Engineer: The target is a trimeric LpxA-like protein, possibly just one domain of it: MTCEEYLSNMKPGYIVDGGSEEHLVMHELSQRALKITMELNNKYHTKEEIIQLMSELTGQKIDESFGMFPPFYTDCGRNIHIGKNVFINAGCKFQDQGGIYIEDGVLIGHNAVLATINHMEDPEKRAGMIFQPIHIEKKCGLEQM

The starting design is a 63-residue minibinder: GIKREFVIMNAELKGSTELKARQIAIDVDDDGDATFYNADDEEIELSDASRENAKAIARQYLQ

Modelled complex:
């Protein structure tokens, strides 16, 4: 399974069983994200450098209006979708496998955790994961300033 | 003491089948017991499934 195939399968309610092929891709993506976030978090960067690193991390061309104060953490990176005029404050952690969609003008405060994975309740399937997206609109954003 | 984590996650309230994204403050004490609050700082009861999931998220990110 390729990373592109994996990402194309991420629909609301998508289920991943323990020990599946998806777990190998999830690990590969997490290691890729870690390499990028370690660079983002370990030294001073200009605004332009942050945008370039976030563009690499997400696979999206991040708008020039984007701002962030590191540190930033993610479990995947490739399922984060960022609009224009977005700001993400320090210490945020995105568990984005199920999709995180941040609309234009959203401000996210310090230390916000966004989590798209729910574990299955069924004891016979306790290793399973259910993915549900998170959409943040300007009026519903985490503005903890 | 009490440690608090602010989370957006998909959760069901107790007695409801509506799984949707919710802003939740999770207070965890030294024994690992968790209390949950909505965006208005009112205590809420999560379904058993959502409570266990929220505790797992808090454990992952409070460390």
């Amino acid at each position: 399974m390729t990373c592109e195939e994996y990402l194309s399968n991420m629909k609301p309610g998508y289920i991943v069983d323990g020990g599946s092929e998806e777990h190998l891709v999830m690990h590969e993506l997490s290691q890729r994200a870690l390499k990028i976030t370690m660079e983002l978090n370990n030294k001073y960067h200009t605004k332009e450098e942050i945008i370039q690193l976030m563009s690499e991390l997400t696979g999206q061309k991040i708008d020039e209006s984007f701002g962030m104060f590191p540190p930033f953490y993610t479990d995947c990176g490739r399922n984060i979708h960022i609009g224009k005029n977005v700001f993400i404050n320090a210490g945020c952690k995105f568990q984005d496998q199920g999709g995180i969609y941040i609309e234009d003008g959203v401000l996210i405060g310090h230390n916000a955790v966004l989590a798209t994975i729910n574990h299955m309740e069924d004891p016979e399937k306790r290793a399973g994961m259910i993915f549900q997206p998170i959409h943040i609109e300007k009026k519903c954003g985490l503005e903890q300033m | 003491g009490i440690k608090r984590e602010f989370v957006i996650m998909n959760a069901e309230l107790k007695g409801s089948t509506e799984l949707k994204a919710r802003q939740i403050a999770i207070d965890v004490d030294d024994d690992g017991d968790a209390t949950f609050y909505n965006a208005d700082d009112e205590e809420i009861e999560l379904s058993d499934a959502s409570r266990e999931n929220a505790k797992a998220i808090a454990r992952q990110y409070l460390q």

Where do they meet?

Analyst: All the structures and binding effects here are computed, and none is measured. The binder's first strand pairs with a target strand, with F6 and I8 making backbone hydrogen bonds along target V113 and A115. Binder I8 also nestles among target L114, I134 and L142, while binder N10 reaches target N118 and Q132. From the binder's helix, N53 meets target I117 to H119, I57 covers target A115, and Y61 lies against target K93 and V113 while hydrogen bonding to D75.

Engineer: What happens with L19F in a loop and I57M in the helix?

Analyst: The variant ranks lower than the start. The new side chains keep the same target partners, Q132 and A115 respectively, but hydrogen bonds disappear from binder F6, Q23 and N53 to the backbones of target V113, C140 and I117. The binder may sit differently, and either change could be responsible.

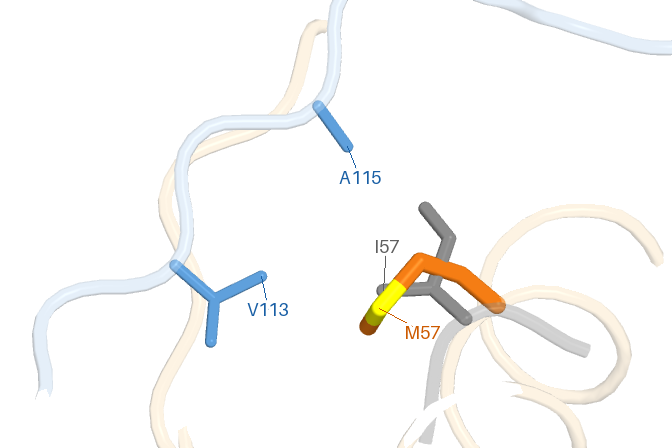
Binder change I57M beside target V113 and A115, with the old side chain gray, the new one orange and target residues blue. In every panel, a dashed line is a polar contact in that particular model; a bond that most other predictions lack is treated as absent in the text.

Engineer: What about N10A in the first strand?

Analyst: It is predicted to bind far worse. Asparagine rests against target Q132 and hydrogen bonds to its backbone, whereas with alanine the binder cannot be placed reliably. A methyl group cannot make that bond, which suggests that this position helps anchor the strand.

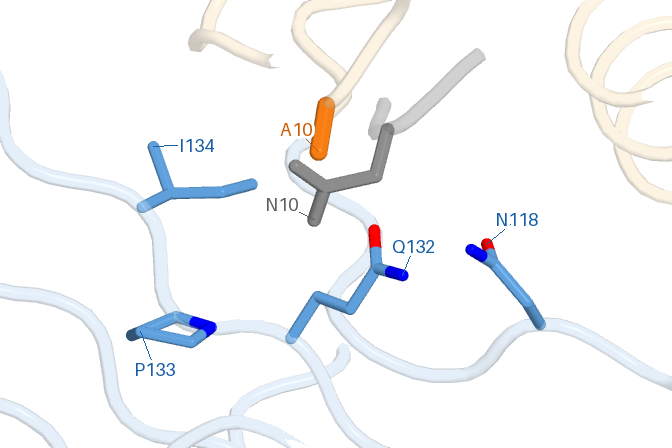
Binder change N10A with target N118, Q132, P133 and I134.

Engineer: And E5M, earlier in that strand?

Analyst: This change is expected to enhance affinity, so the variant becomes the parent, the design that further changes build on. Both side chains lie against target V113, but methionine probably suits that nonpolar surface better than charged glutamate. The gain comes even though binder Q23 and N53 lose their hydrogen bonds to target C140 and I117.

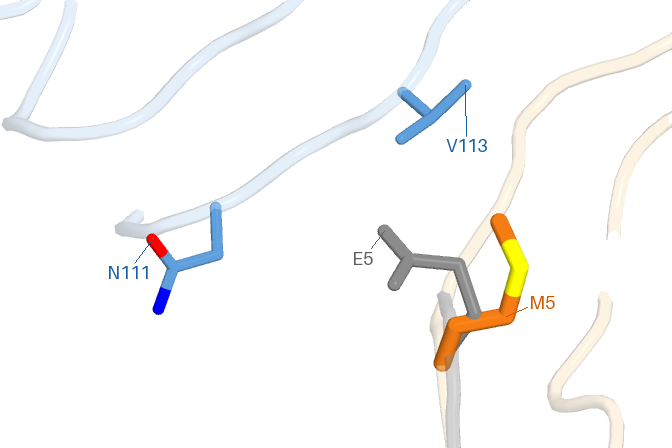
Binder change E5M near target N111 and V113.

Engineer: How do I8V, N10P and N53R fare together?

Analyst: They rank far below the parent. Valine preserves the strand pairing, but proline gives up the hydrogen bonds that the parent's N10 makes to the backbones of target Q132 and P133. Arginine stays against target N118 without bonding to H119, and binder Y61 switches its hydrogen bond from target D75 to Q95. The lost bonds are a plausible cause, though no single change can be blamed.

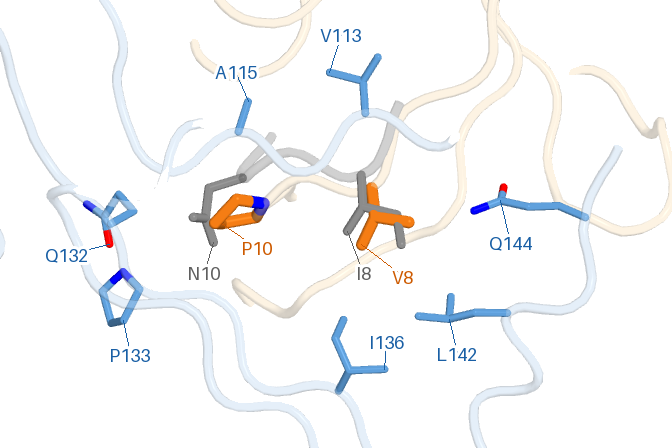
Binder changes I8V and N10P with target V113, A115, Q132, P133, I136 and L142.

Engineer: What does N53M do alone in the helix?

Analyst: It is expected to reduce affinity sharply. Methionine touches target N118 and H119 but cannot replace asparagine's hydrogen bond to the H119 backbone. The bond from binder Y61 to target D75 also goes. Simply filling the space at position 53 seems insufficient.

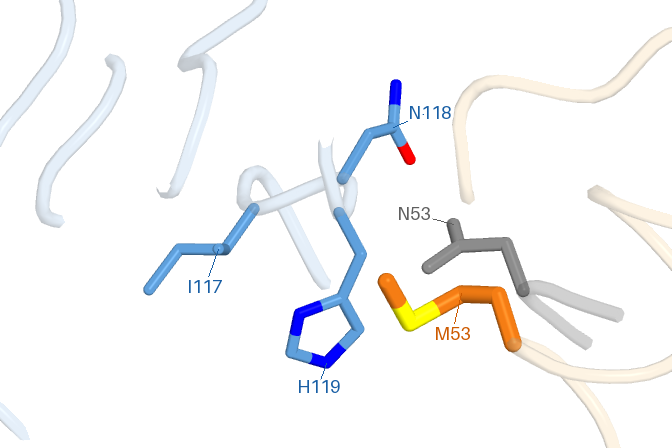
Binder change N53M beside target I117, N118 and H119.

Engineer: Suppose I8Q, L19W and Y61I are combined.

Analyst: That variant is predicted to bind far worse, and it has no dependable bound structure. Glutamine puts a polar amide where isoleucine meets target L114, I134, I136 and M145. Position 61 loses the ring and hydroxyl that engage target K93, V113 and D75, and tryptophan adds bulk near target Q132. Any of these could contribute.

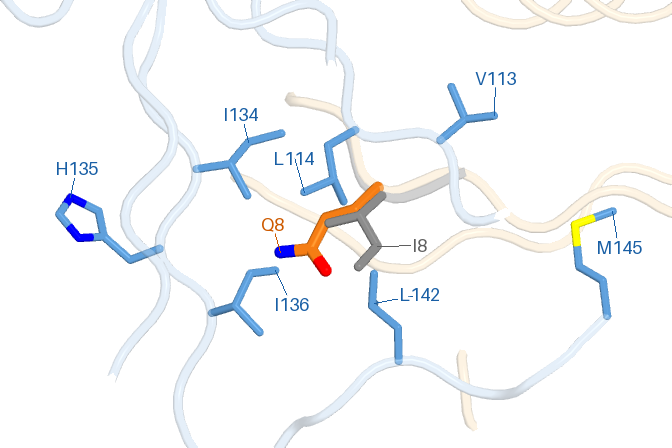
Binder change I8Q among target L114, I134, I136, L142 and M145.

Engineer: How about M5E with L19A and Q60H?

Analyst: It ranks much lower. Glutamate returns to target V113, alanine no longer holds contact with target Q132, and histidine loses glutamine's faint contact with target D75 and Q95. Undoing the favorable methionine probably explains part of the drop, but the shares are unknown.

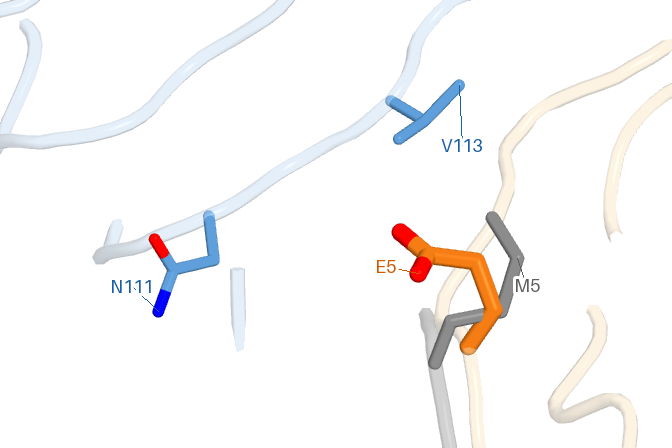
Binder change M5E near target N111 and V113.

Engineer: What is the effect of Y61H, near the end of the helix?

Analyst: The variant is predicted to bind worse. Histidine still leans on target K93 and V113, but the hydrogen bond to D75 is gone, perhaps because the shorter side chain cannot reach. Farther away, binder N10 loses its bond to target P133.

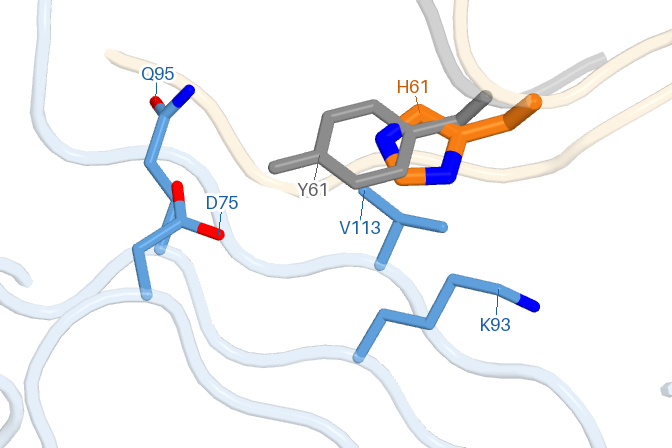
Binder change Y61H with target D75, K93, Q95 and V113.

Engineer: And M9K together with Y61A?

Analyst: The pair is expected to reduce affinity greatly, and the binder's placement becomes uncertain. Alanine removes the ring that covers target K93 and V113, while lysine brings a charge to where methionine grazes the nonpolar target residues A115 and I134. Both are plausible costs that this variant cannot separate.

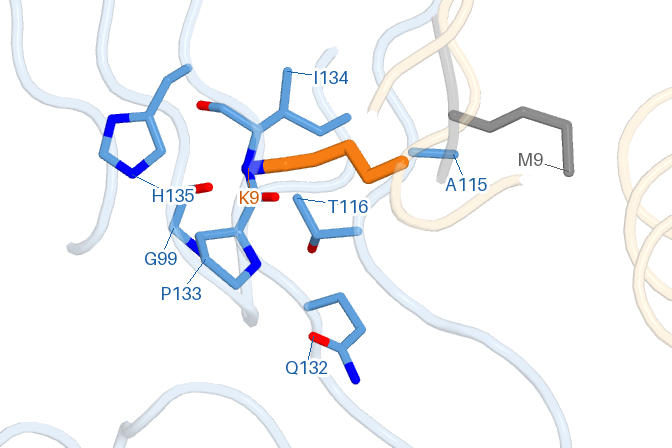
Binder change M9K, with the variant laid onto the parent's pose, near target A115, T116 and I134.

Engineer: What comes of I8V and N10H in the first strand?

Analyst: This variant ranks higher and becomes the parent. Valine keeps the strand pairing and the contacts with target L114, I134 and I136, trading M145 for L142. Histidine lies along target Q132, no longer bonding to it, but keeps the hydrogen bond to the P133 backbone, and its own backbone bonds to target N118. Binder E52 also ceases to sit close to the like-charged target E121.

Since I8V also appears in a much poorer variant, its companions seem to matter. Histidine can donate hydrogen bonds that proline cannot, though neither change here earns the credit alone.

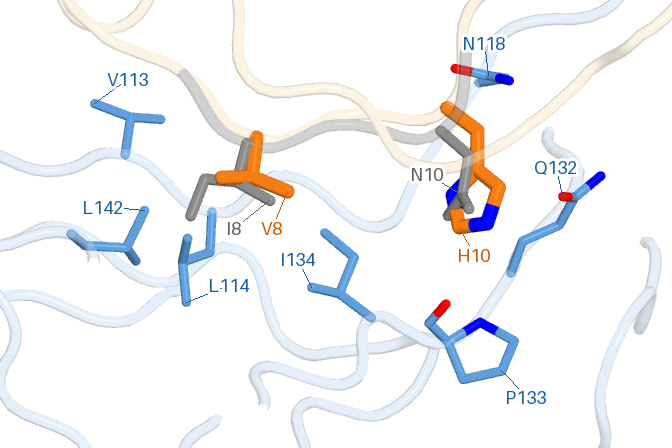
Binder changes I8V and N10H with target L114, N118, Q132, P133, I134 and L142.

Engineer: Where does a variant with F6Q, L19S and Q60R land?

Analyst: It is predicted to bind better, and all three changes carry forward into the new parent. Glutamine at position 6 keeps phenylalanine's backbone pairing with target V113 and its contact with M145. Serine, like the leucine in the preceding parent, only brushes target Q132. Arginine turns a faint contact into a salt bridge with target D75. That is the most visible difference, but it need not be the source of the gain.

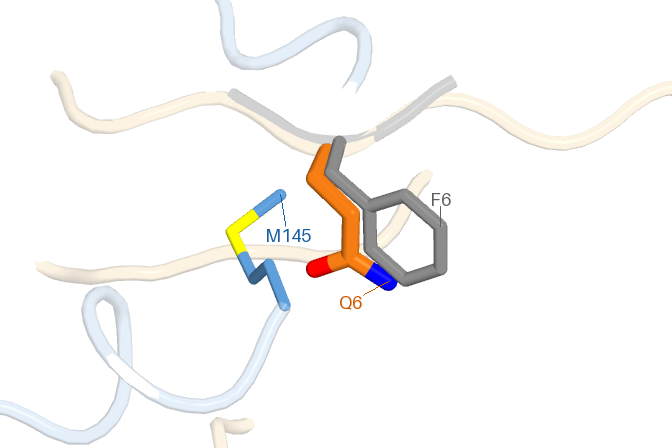
Binder change F6Q beside target M145.

Engineer: What about V7L with N53V?

Analyst: Together they rank far lower. Leucine still meets target V113, and valine at 53 still meets target N118, but the hydrogen bond to the H119 backbone is lost, as is the bond from binder H10 to target N118. This resembles N53M, although the larger residue at position 7 may also count.

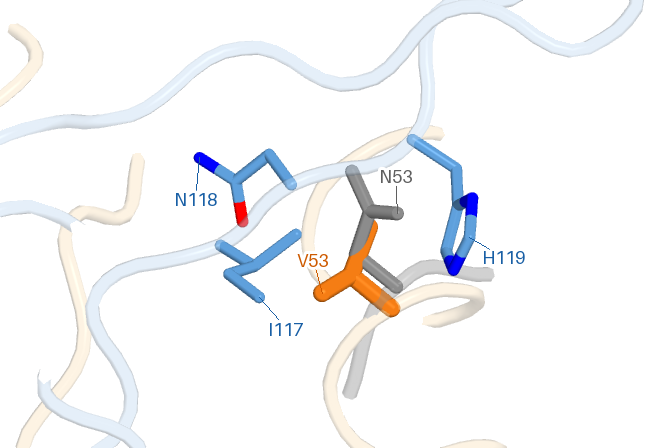
Binder change N53V with target I117, N118 and H119.

Engineer: And S19E with N53Y?

Analyst: Predicted binding is about the same, so the parent stays. Tyrosine gives up the bond to target H119 but makes one to the I117 backbone, resting against I117 and N118. Glutamate gains a hydrogen bond to target Q132, while binder H10 loses its bond to target N118. Position 53 may tolerate another side chain that still bonds to this stretch of backbone, or the glutamate may be offsetting a loss.

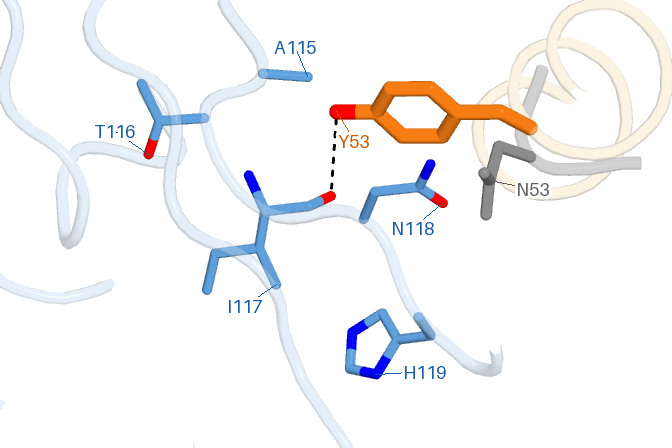
Binder change N53Y alongside target residues A115 through H119.

Engineer: How does M5W compare with the parent?

Analyst: It is predicted to bind much worse. Methionine lies against target V113, whereas tryptophan finds no lasting contact. Binder Y61 gains contacts with target D75 and Q95, but they do not make up the difference. Being hydrophobic is apparently not enough at position 5, where a flexible chain may fit better than a broad, rigid ring.

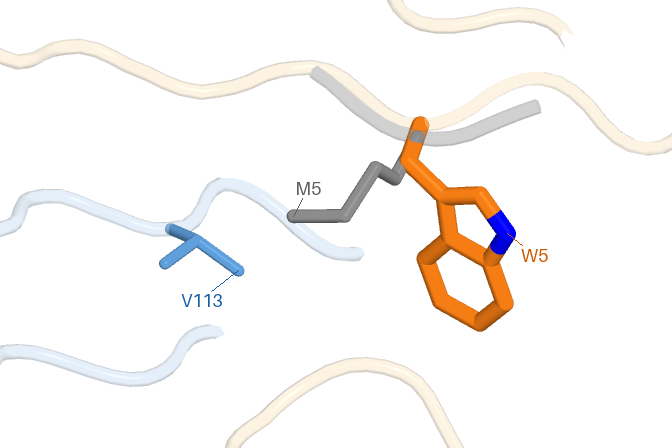
Binder change M5W beside target V113.

Engineer: What follows from V8L, Q23V and I57W?

Analyst: They are expected to reduce affinity substantially, and no trustworthy bound arrangement emerges. In the parent, V8 sits in the target's hydrophobic patch, Q23 on the second strand touches target L142, and I57 covers target A115. Larger residues at 8 and 57 might crowd the interface, but that is an inference from the parent alone.

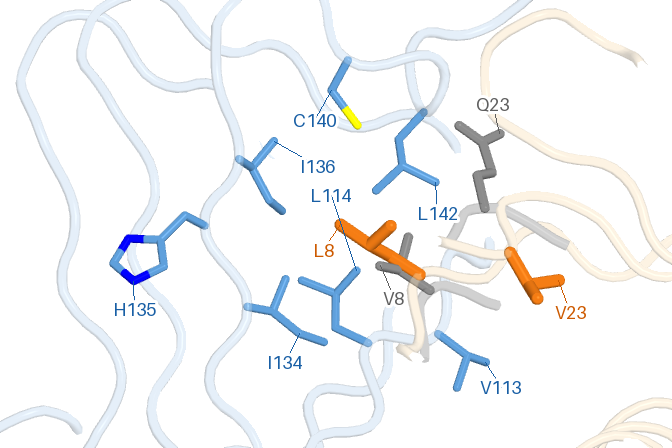
Binder changes V8L and Q23V with target L114, I134, I136, C140 and L142.

Engineer: What does M9Q do in the first strand?

Analyst: It ranks lower. Both side chains only skim target A115, N118 and I134, so the contacts do not explain the result. A preference for a nonpolar residue would fit this and the variant containing M9K, but remains tentative.

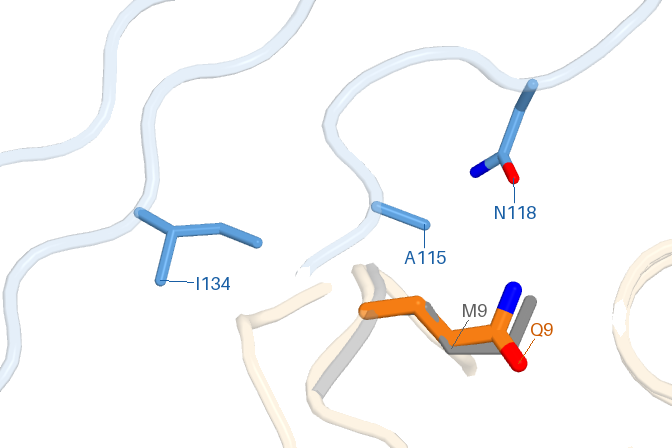
Binder change M9Q near target A115, N118 and I134.

Engineer: How do V7H, Q23V and E52M turn out?

Analyst: The variant is predicted to bind far worse. Positions 7 and 23 keep their respective contacts with target V113 and L142, and position 52 has no stable partner before or after. Binder M5, however, comes away from target V113. Histidine might disturb it, since they share that surface, but the changes are not separated.

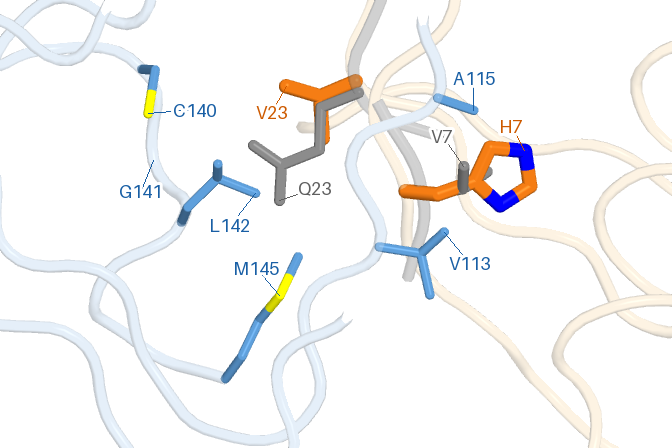
Binder changes Q23V and V7H with target V113, A115, C140 and L142.

Engineer: And Q6I, V7N and V8I, side by side?

Analyst: These rank far lower, although the backbone pairing survives and position 6 still touches target M145. Asparagine sets a polar group against target V113, and isoleucine at 8 keeps target I134 and L142 but loses L114 and I136. Earlier parents carry I8 too, so the trouble may lie in the combination or in the neighboring changes.

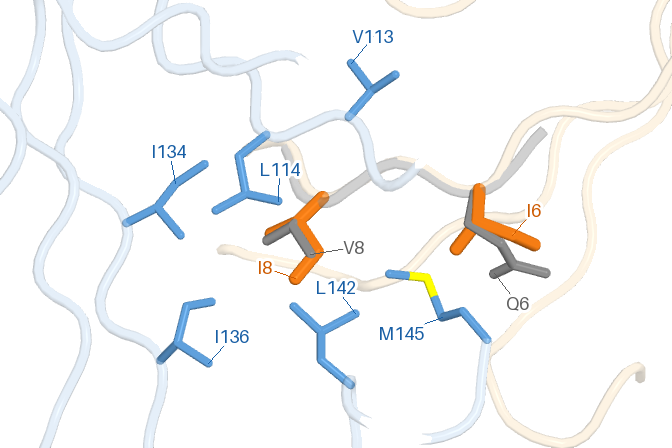
Binder changes V8I and Q6I among target V113, L114, I134, I136, L142 and M145.

Engineer: What about R60M in the helix?

Analyst: Expected affinity is essentially unchanged, and the parent is kept. The salt bridge to target D75 disappears, and methionine makes only glancing contact with target Q95. The bridge therefore seems to add little, perhaps because pairing charges costs them favorable contact with water. This also cautions against crediting it for the earlier gain.

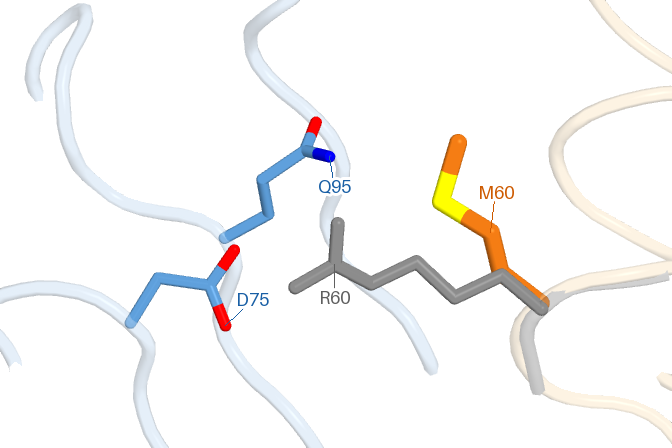
Binder change R60M near target D75 and Q95.

Engineer: Which design is best overall?

Analyst: The one carrying E5M, F6Q, I8V, N10H, L19S and Q60R. It ranks far higher than the start, and its interface is predicted with confidence. Its sequence is: GIKRMQVVMHAELKGSTESKARQIAIDVDDDGDATFYNADDEEIELSDASRENAKAIARRYLQ

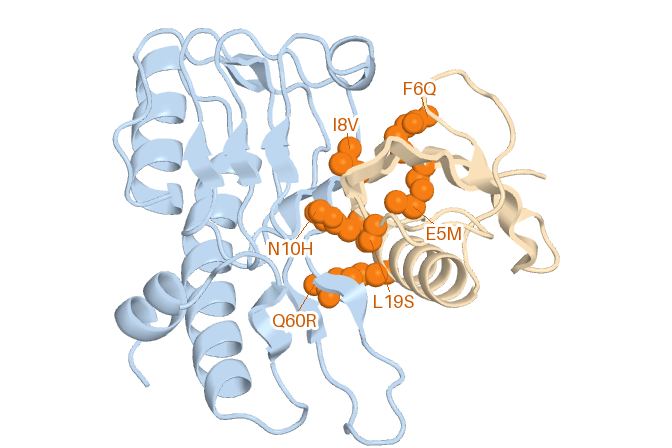
The whole final complex, with the target pale blue, the binder pale orange and side chains that differ from the start as orange spheres.

Engineer: So what does this target want from a binder?

Analyst: The predictions favor a binder strand paired with the backbone of target V113 and A115, carrying nonpolar side chains of modest size. That means flexible methionine at 5 and valine at 7 against target V113, a branched residue such as valine at 8 among target L114, I134, I136 and L142, and methionine over glutamine at 9.

Around that strand, they favor side chains that hydrogen bond to the target's backbone: histidine or asparagine at binder position 10 for the Q132 and P133 loop, and asparagine, or possibly tyrosine, at 53 for I117 to H119. Tyrosine is preferred at 61 over target K93 and V113, although its bond to D75 is not a feature of the final complex. Binder I57 is worth keeping over target A115, with the caveat that it is only ever changed alongside others, while position 60 does not appear to need a charge.

They disfavor glutamate or tryptophan at 5, alanine at 10, methionine at 53 and histidine at 61. Less directly, the combined changes argue against polar residues at 7 and 8, proline at 10 and removing the ring at 61.